An isoleucine in a loop of the target, a putative bacterial N-acetyltransferase, offered a hydrophobic foothold among mostly polar neighbours. A largely helical, 94-residue minibinder was modelled against this site. All structures and outcomes described here were computed, and none was checked by experiment.

Target: MRIIHTDGKDKRFENLCCELDKYLNNIIGEEKQQDQYNRYNTLEDIHDVILITDKSDVLACGGFKRYDEFTAEVKRVYVKENARRHGLGKTVMDEIEKVALKKGYKNLILETGRALKGAQKMYRKLGFEVINNFGQYIGNDESICMKKII

Starting binder: GETEQERANRIAGRILMEAWEEFLEAVRRGASDKEIERIVREAVRQLRRLRRASRNRAARRRYRRRERSFLEAIQREGRRDGGRDFKFLRKLMR

In silico complex, binder last:
């Protein structure tokens, strides 16, 4: 398996994010994703992307963007269903942390869905703690925001 | 289909994201309370306009809740590290 550091314009990242959207549609409904064009525009704002590959297969992704001078926001973490037994979510997050540290960040923040209990458990095991919602998630009770000091 | 409530929530999220980013930048560069008040009041104005235009009771309630939460977040951030108490918030939070 290889770890690749790339950006939000990478087609492999775009393709895997489409797969993530299909997975979330099965949870919250396809019709709620009709603004996919706006979603793709926000992918280009993610300048640091991690991919995990095995030969030509892209198995997992995640990225981050600047929140403020010392804090990066983690976005678009996804592991393919057929690859989930290999701890790739942790691998992506560890690499995000390494890259963020090199860029001078002191904190990682993220949002996950209240319904996504598995993701919440993984982030807690990685040292993330629940914080007050930030940015677009302020006042949204379906969002859980978390932070890790790195 | 996106429901009217879901669309309103997405639009409110964008308003709050932009306002929050502008607020944090203003605090970082040492902007006056008056400039911060302008940023906050513009976001509140936009949320209130959306609420008044909405025919959906749940959406209107959600806009009020998000406005309240935003004002509380501004107050909390301003007070961090023994910082600033934004007096203009008292009228807006009434």
């Amino acid at each position: 398996m290889r770890i690749i550091h790339t950006d939000g314009k990478d087609k492999r990242f775009e393709n895997l994010c489409c797969e993530l959207d299909k997975y979330l549609n099965n949870i919250i409904g396809e019709e709620k994703q009709q603004d996919q064009y706006n979603r793709y525009n926000t992918l280009e704002d993610i300048h640091d992307v991690i991919l995990i590959t095995d030969k030509s297969d892209v198995l997992a992704c995640g990225g981050f963007k600047r929140y403020d001078e010392f804090t990066a926001e983690v976005k678009r973490v996804y592991v393919k269903e057929n690859a989930r037994r290999h701890g790739l979510g942790k691998t992506v997050m560890d690499e995000i942390e390494k890259v963020a540290l090199k860029k001078g960040y002191k904190n990682l923040i993220l949002e996950t869905g209240r319904a996504l209990k598995g993701a919440q458990k993984m982030y807690r095991k990685l040292g993330f703690e629940v914080i007050n919602n930030f940015g677009q998630y302020i006042g949204n009770d379906e969002s859980i925001c978390m932070k890790k000091i790195i | 289909g996106e429901t009217e409530q879901e669309r309103a929530n997405r639009i409110a999220g964008r308003i709050l994201m932009e306002a929050w980013e502008e607020f944090l930048e203003a605090v970082r560069r040492g902007a006056s309370d008056k400039e911060i008040e302008r940023i906050v009041r513009e976001a509140v104005r936009q949320l209130r306009r959306l609420r008044r235009a909405s025919r959906n009771r749940a959406a209107r309630r959600r806009y009020r809740r998000r406005e309240r939460s935003f004002l509380e977040a501004i107050q909390r951030e301003g007070r961090r590290d023994g910082g600033r108490d934004f007096k203009f918030l008292r009228k807006l939070m009434r």

In the starting complex, Trp20, Ser69, Phe70 and Ala73 of the binder surrounded that isoleucine, target Ile138. Binder Trp20 and Leu24 lay against target Tyr67, and binder Arg66 hydrogen-bonded to the loop's backbone. All mutations were in the binder, and each variant was compared with the parent sequence, the best design up to that point.

## Variant 1

For R14E, W20H and D81R together, predicted binding was far lower, and no reliable complex emerged. Binder Arg14 and Asp81 had lacked stable contacts, whereas Trp20 in helix 1 had hydrogen-bonded to target Tyr67 and packed against Tyr67, Gly135 and Ile138. The smaller histidine may have covered this patch less well.

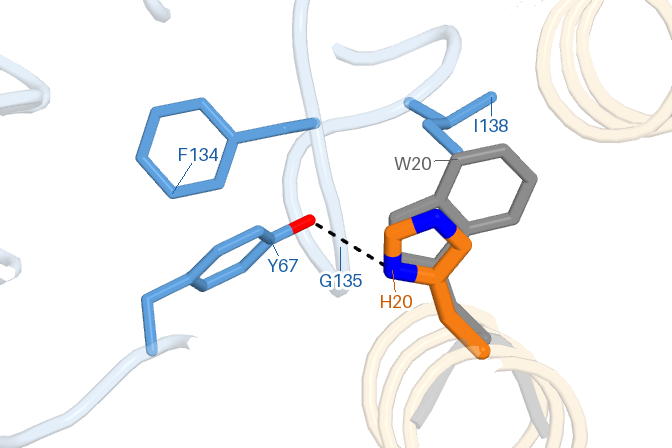
W20H is shown with target Tyr67, Phe134, Gly135 and Ile138, with the old side chain gray, the new one orange and target residues blue. Only one of the repeated predictions is pictured each time, with dashes for its possible hydrogen bonds; the text counts only contacts that most of the models share.

## Variant 2

The binder bearing M17G, R65K and D81R was predicted to bind far better than the parent sequence. In helix 3, Lys65 and Arg81 formed new salt bridges with target Asp141 and Asp68, respectively. Met17 had rested on target Gln136, while glycine only grazed Gly135 and Gln136, perhaps letting the loop settle closer. Binder Arg66 also gained contact with target Asn140. No single mutation could be credited, and all three were carried forward.

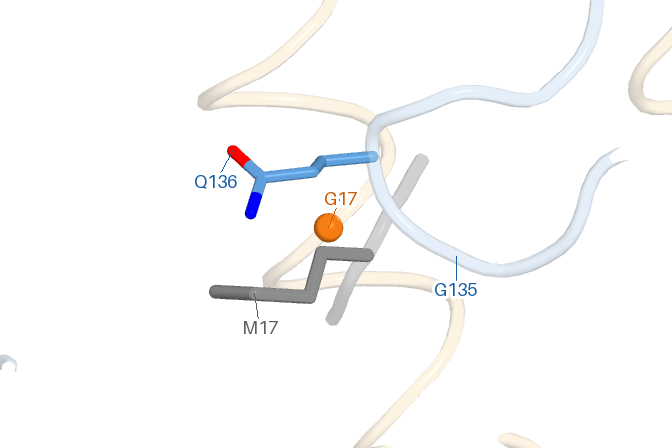
M17G is shown beside target Gly135 and Gln136.

## Variant 3

According to the model, G13Y with R66Q likely diminished binding greatly, leaving no dependable placement. Binder Arg66 had hydrogen-bonded to the backbone of target Gln136 and Ile138, which the shorter, neutral glutamine might not reach. Tyrosine also added bulk where binder Gly13 had skimmed target Gln136.

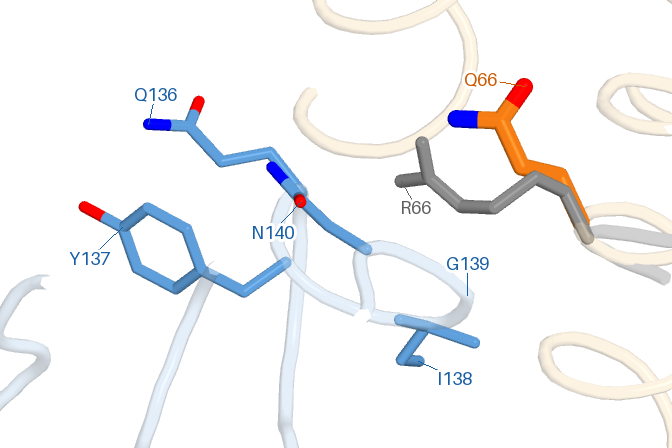
R66Q is shown with the target loop from Gln136 to Asn140.

## Variant 4

With W20R, L24K and R81D included, the binder was expected to fall far short of the parent sequence. Its position became uncertain. Charged side chains replaced the hydrophobic pair at target Tyr67, and aspartate replaced the salt-bridge partner of target Asp68, plausibly causing repulsion.

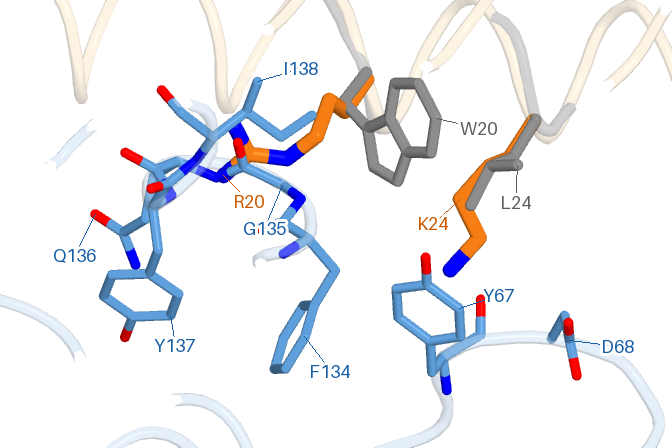
W20R and L24K, overlaid on the earlier pose, are shown with target Tyr67, Asp68 and Phe134 to Ile138.

## Variant 5

The prediction for R28E with S69A was a gain in affinity. Binder Arg28 in helix 1 had faced a like charge in target Arg66. Glutamate instead formed a salt bridge with that arginine and a hydrogen bond to the backbone of target Glu69, despite lying near the acidic Asp68. Binder Ala69 kept serine's contact with target Ile138. Elsewhere, binder Asn9 gained a hydrogen bond to target Asn140, while Arg10 loosened from target Asp35. The charge reversal offered the likeliest explanation, though it was not isolated. Both mutations were retained.

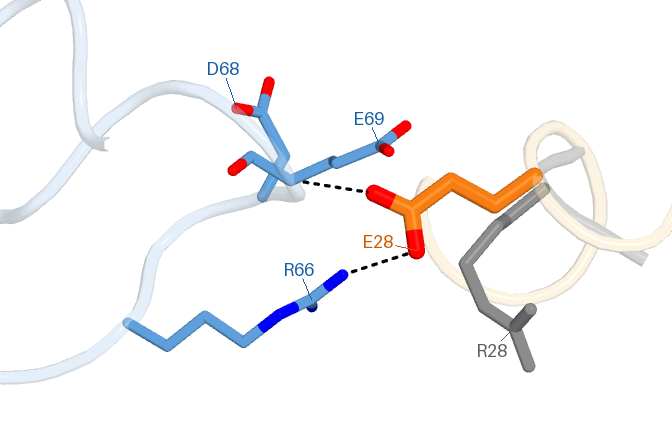
R28E is shown with target Arg66, Asp68 and Glu69.

## Variant 6

For R66Q, A69L and A73R, computed binding was much lower, with no trustworthy arrangement of the chains. Binder Arg66 was again removed, and both helix 3 alanines touching target Ile138 were enlarged, which may have crowded the loop.

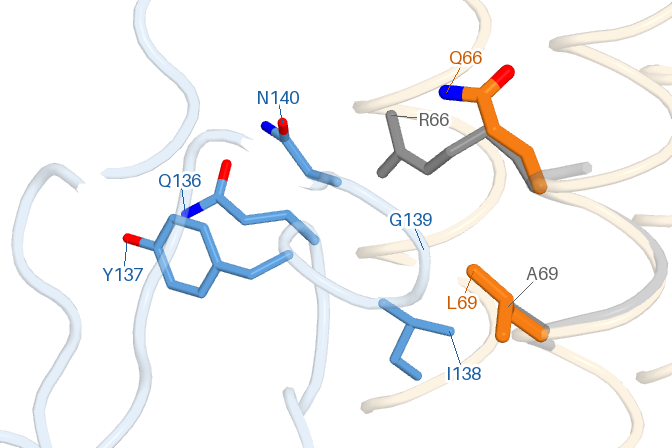
R66Q and A69L, overlaid on the earlier pose, are shown with target Gln136 to Asn140.

## Variant 7

The binder bearing R10M, R14D and G17V was predicted to bind far less well, and it docked differently. Met10 lay against target Tyr37 and Arg39, while Asp14 formed a salt bridge with Arg39 and touched Leu116. Val17 met target Tyr23 and Leu24, away from the loop that glycine had bordered. Valine may not have fitted there, and the new contacts apparently did not compensate.

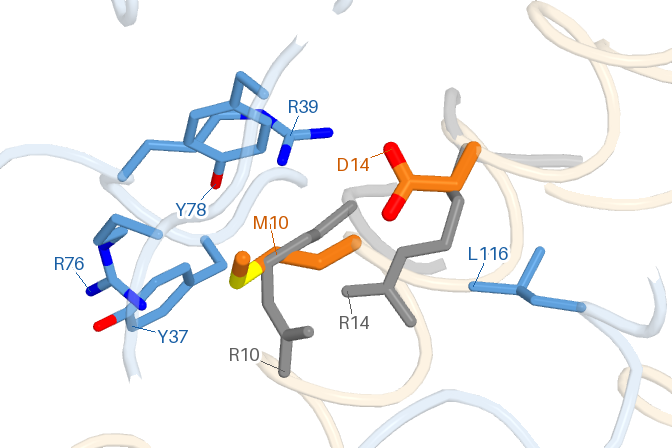
R10M and R14D are shown with target Tyr37, Arg39, Arg76, Tyr78 and Leu116, with the old binder overlaid on the new pose.

## Variant 8

The model indicated that E2V, A69V and A73P likely weakened binding sharply, and it could not place the binder reliably. Binder Glu2 had made a backbone hydrogen bond to target Glu31. Branched valine and helix-breaking proline at positions 69 and 73 may have distorted the surface facing target Ile138.

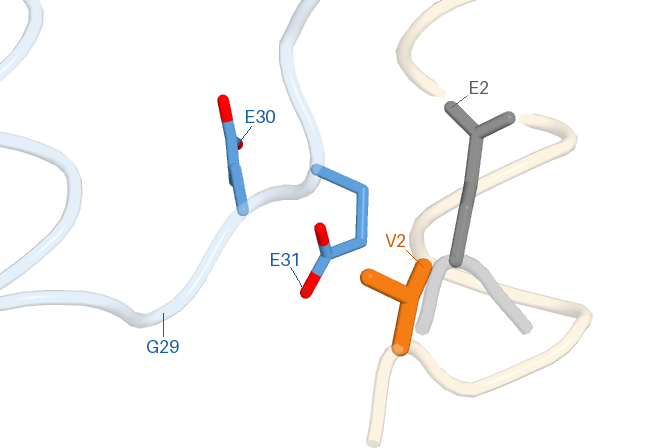
E2V is shown near target Gly29, Glu30 and Glu31.

## Variant 9

Carrying L16G, E28D and F70L, the binder was expected to underperform the parent sequence by a wide margin. Asp28 kept the charge but lost glutamate's bonds to target Arg66 and Glu69, suggesting that reach mattered. Leu70 only brushed target Ile138, where phenylalanine had packed, and Gly16 lost leucine's faint contact with the loop. Binder Trp20 also stopped packing against target Tyr67.

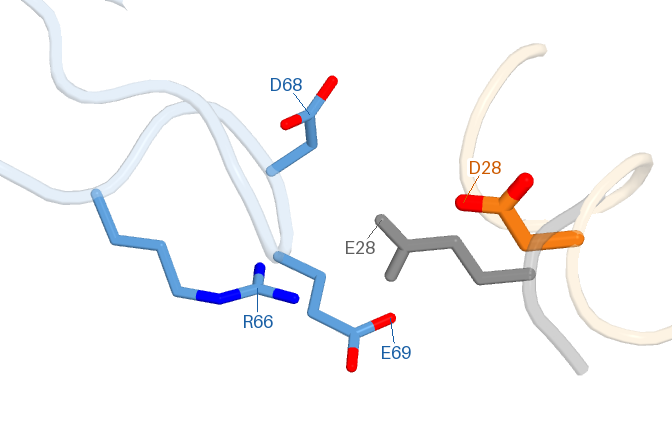
E28D is shown with target Arg66, Asp68 and Glu69.

## Variant 10

The computed result for R14E with W20H was a loss in affinity. His20 still lay against target Tyr67, Gly135 and Ile138, but its hydrogen bond went to the Gly135 backbone instead of Tyr67. Binder Glu14 brought a like charge near target Asp35. Either change could have been responsible. Both had appeared in variant 1, but in this later background the complex remained well defined.

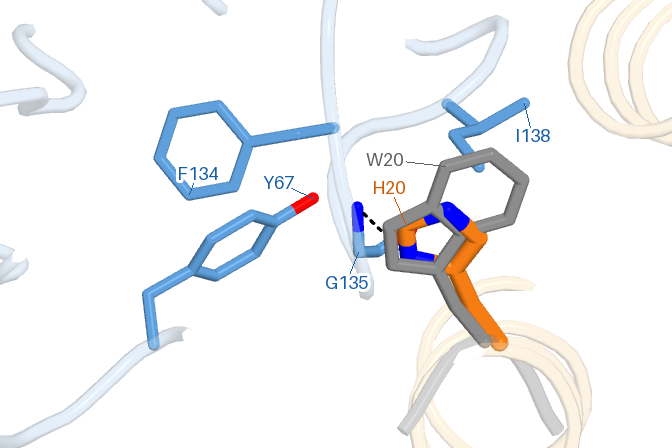
W20H is shown with target Tyr67, Phe134, Gly135 and Ile138.

## Variant 11

For E2M, L24Q and R66F, predicted binding was lower, and the binder shifted. Phe66 lay along target Ile138, Gly139 and Asn140, but its ring could not supply arginine's hydrogen bonds. Gln24 stayed against target Tyr67, while Met2 touched Lys32 and the bond to Glu31 disappeared. Binder Glu28 lost its bond to target Glu69, and Ala69 left target Ile138. Packing apparently did not replace these interactions.

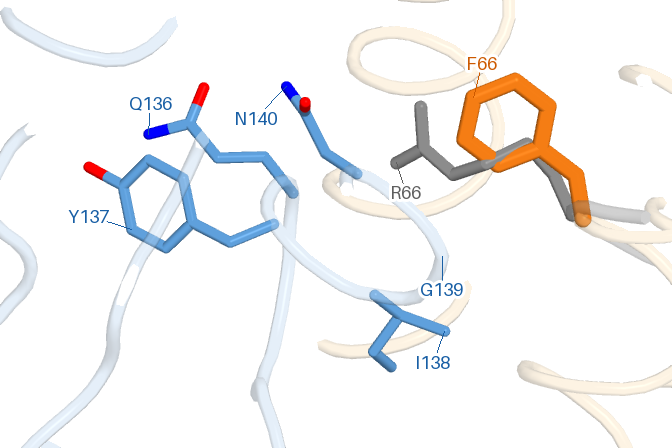
R66F is shown with target Gln136 to Asn140.

## Variant 12

The binder bearing W20V, E28T and A69V was modelled as binding far more weakly, without a credible docking position. Valine lacked the broad ring and hydrogen-bond donor of binder Trp20, and threonine could not form a salt bridge with target Arg66. Val69 also added bulk beside target Ile138.

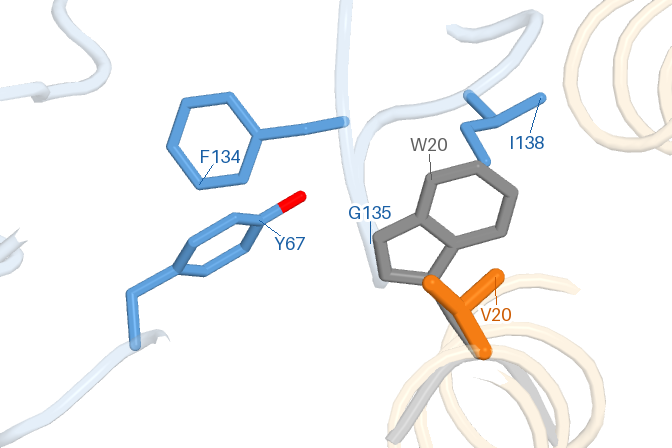
W20V, overlaid on the earlier pose, is shown with target Tyr67, Phe134, Gly135 and Ile138.

## Variant 13

According to the model, K65R, A73L and R76Y likely reduced binding substantially. Arg65 kept the salt bridge with target Asp141, and Leu73 still touched Ile138, but Tyr76 made only marginal contact with Asn132, where arginine had packed. The binder shifted, possibly to accommodate leucine. These modest contact changes did not fully explain the loss.

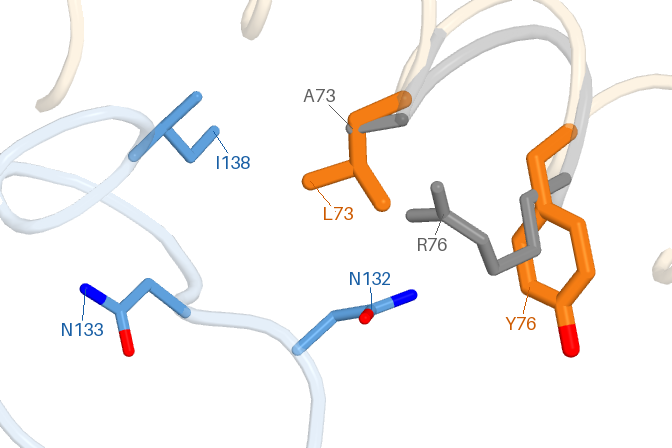
A73L and R76Y are shown with target Asn132, Asn133 and Ile138.

## Variant 14

With W20Y and R81H present, the binder was expected to trail far behind the parent sequence, and no convincing complex formed. Tyrosine, although aromatic, may not have matched tryptophan's fit between target Tyr67 and Ile138. Histidine, shorter and mostly neutral, was a poor substitute for arginine opposite target Asp68.

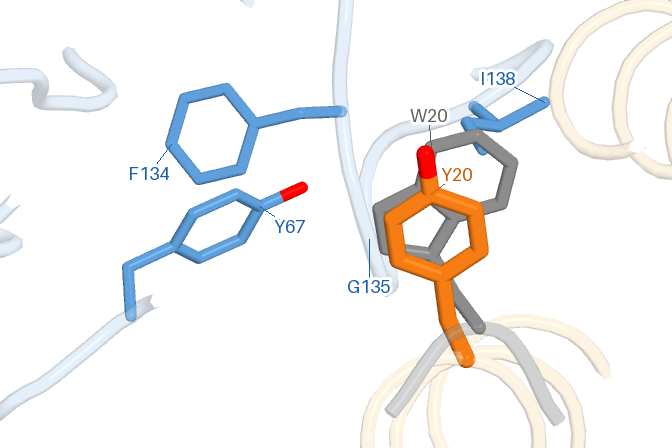
W20Y is shown with target Tyr67, Phe134, Gly135 and Ile138.

## Variant 15

The prediction for G17V, W20Q and R76Y was a large loss in affinity, with the binding mode unresolved. Valine added bulk beside target Gly135 and Gln136, glutamine removed the ring lying against target Tyr67, and tyrosine replaced the arginine at target Asn132. Any of these could have contributed.

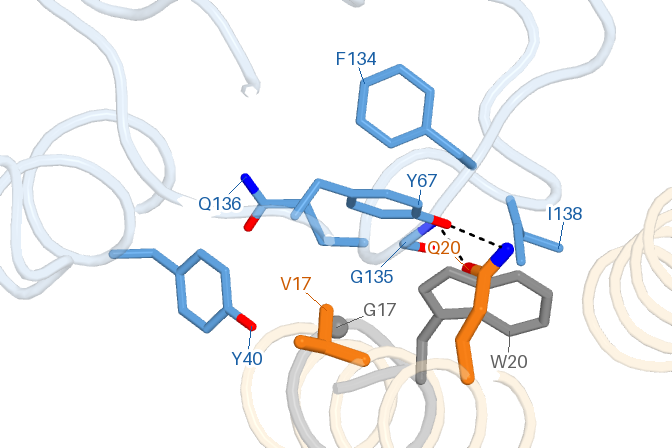
W20Q and G17V are shown with target Tyr40, Tyr67, Phe134, Gly135, Gln136 and Ile138.

## Variant 16

For R10Q, R62L and R66K, computed binding was far lower, and the placement was unreliable. Binder Arg10 had only skirted target Asp35, as Arg62 had Gly139 and Asp141. Lysine preserved the charge at binder position 66, but probably could not bridge the loop's backbone as arginine's forked tip had.

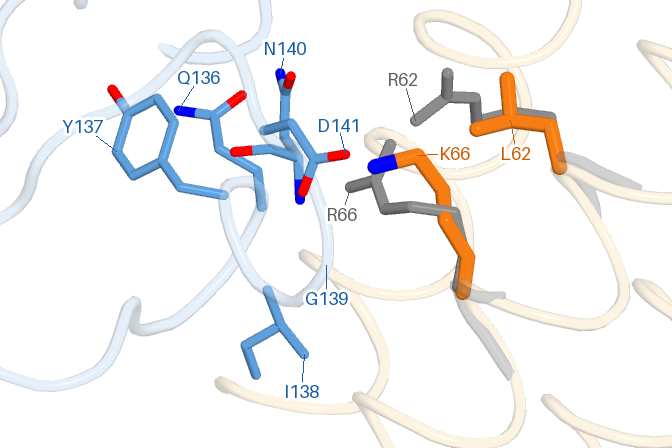
R66K and R62L, overlaid on the earlier pose, are shown with target Gln136 to Asp141.

## Variant 17

The binder bearing G1R and R14L was predicted to bind less well than the parent sequence. Like glycine, Arg1 just reached target Glu31, and it also grazed Glu30. Leu14 brushed target Asn38, where arginine had made no lasting contact. These peripheral changes did not account for the result.

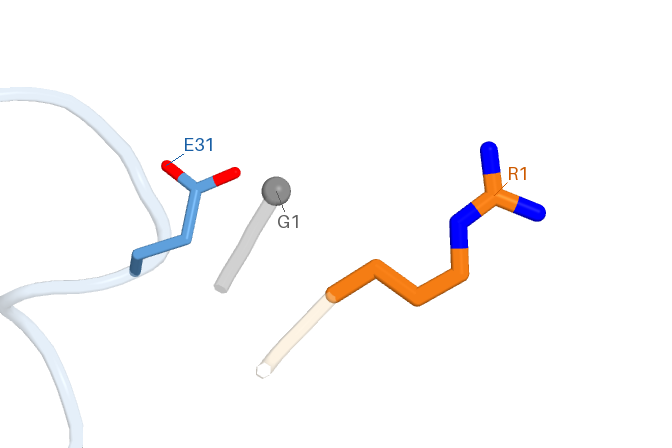
G1R is shown beside target Glu31.

## Final design and site preferences

Variant 5 was the best design overall, carrying M17G, R28E, R65K, S69A and D81R. It was predicted to bind far better than the starting design, with a confidently modelled interface.

Final binder: GETEQERANRIAGRILGEAWEEFLEAVERGASDKEIERIVREAVRQLRRLRRASRNRAARRRYRKRERAFLEAIQREGRRRGGRDFKFLRKLMR

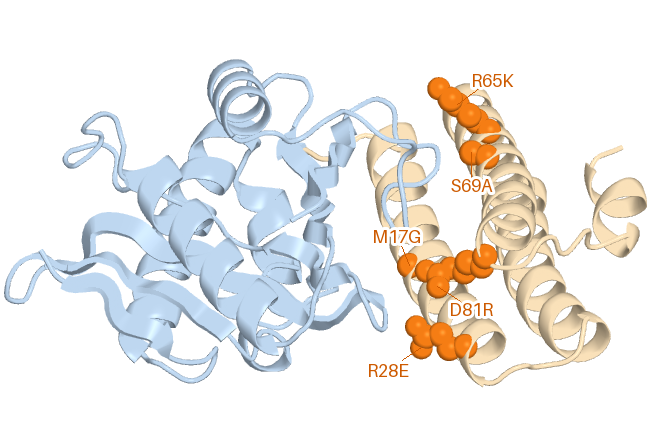
The final complex is shown with the target pale blue, the binder pale orange and side chains that differ from the start as orange spheres.

Because mutations were always combined, preferences at individual positions remained inferences. The predictions favored a hydrophobic core, with binder Trp20 and Leu24 against target Tyr67, and Trp20, Phe70 and small alanines at 69 and 73 around target Ile138. They also favored glycine at binder position 17 beside the loop, arginine at 66 to hydrogen-bond to the loop's backbone, and arginine at 76 against target Asn132.

Around this core, the model preferred long, complementary charges: binder Glu28 for target Arg66, Lys65 for target Asp141 and Arg81 for target Asp68. It disfavored variants that replaced binder Trp20 or Arg66, even conservatively, enlarged positions 17, 69 or 73, shortened Glu28, or placed acidic residues opposite target Asp35 or Asp68.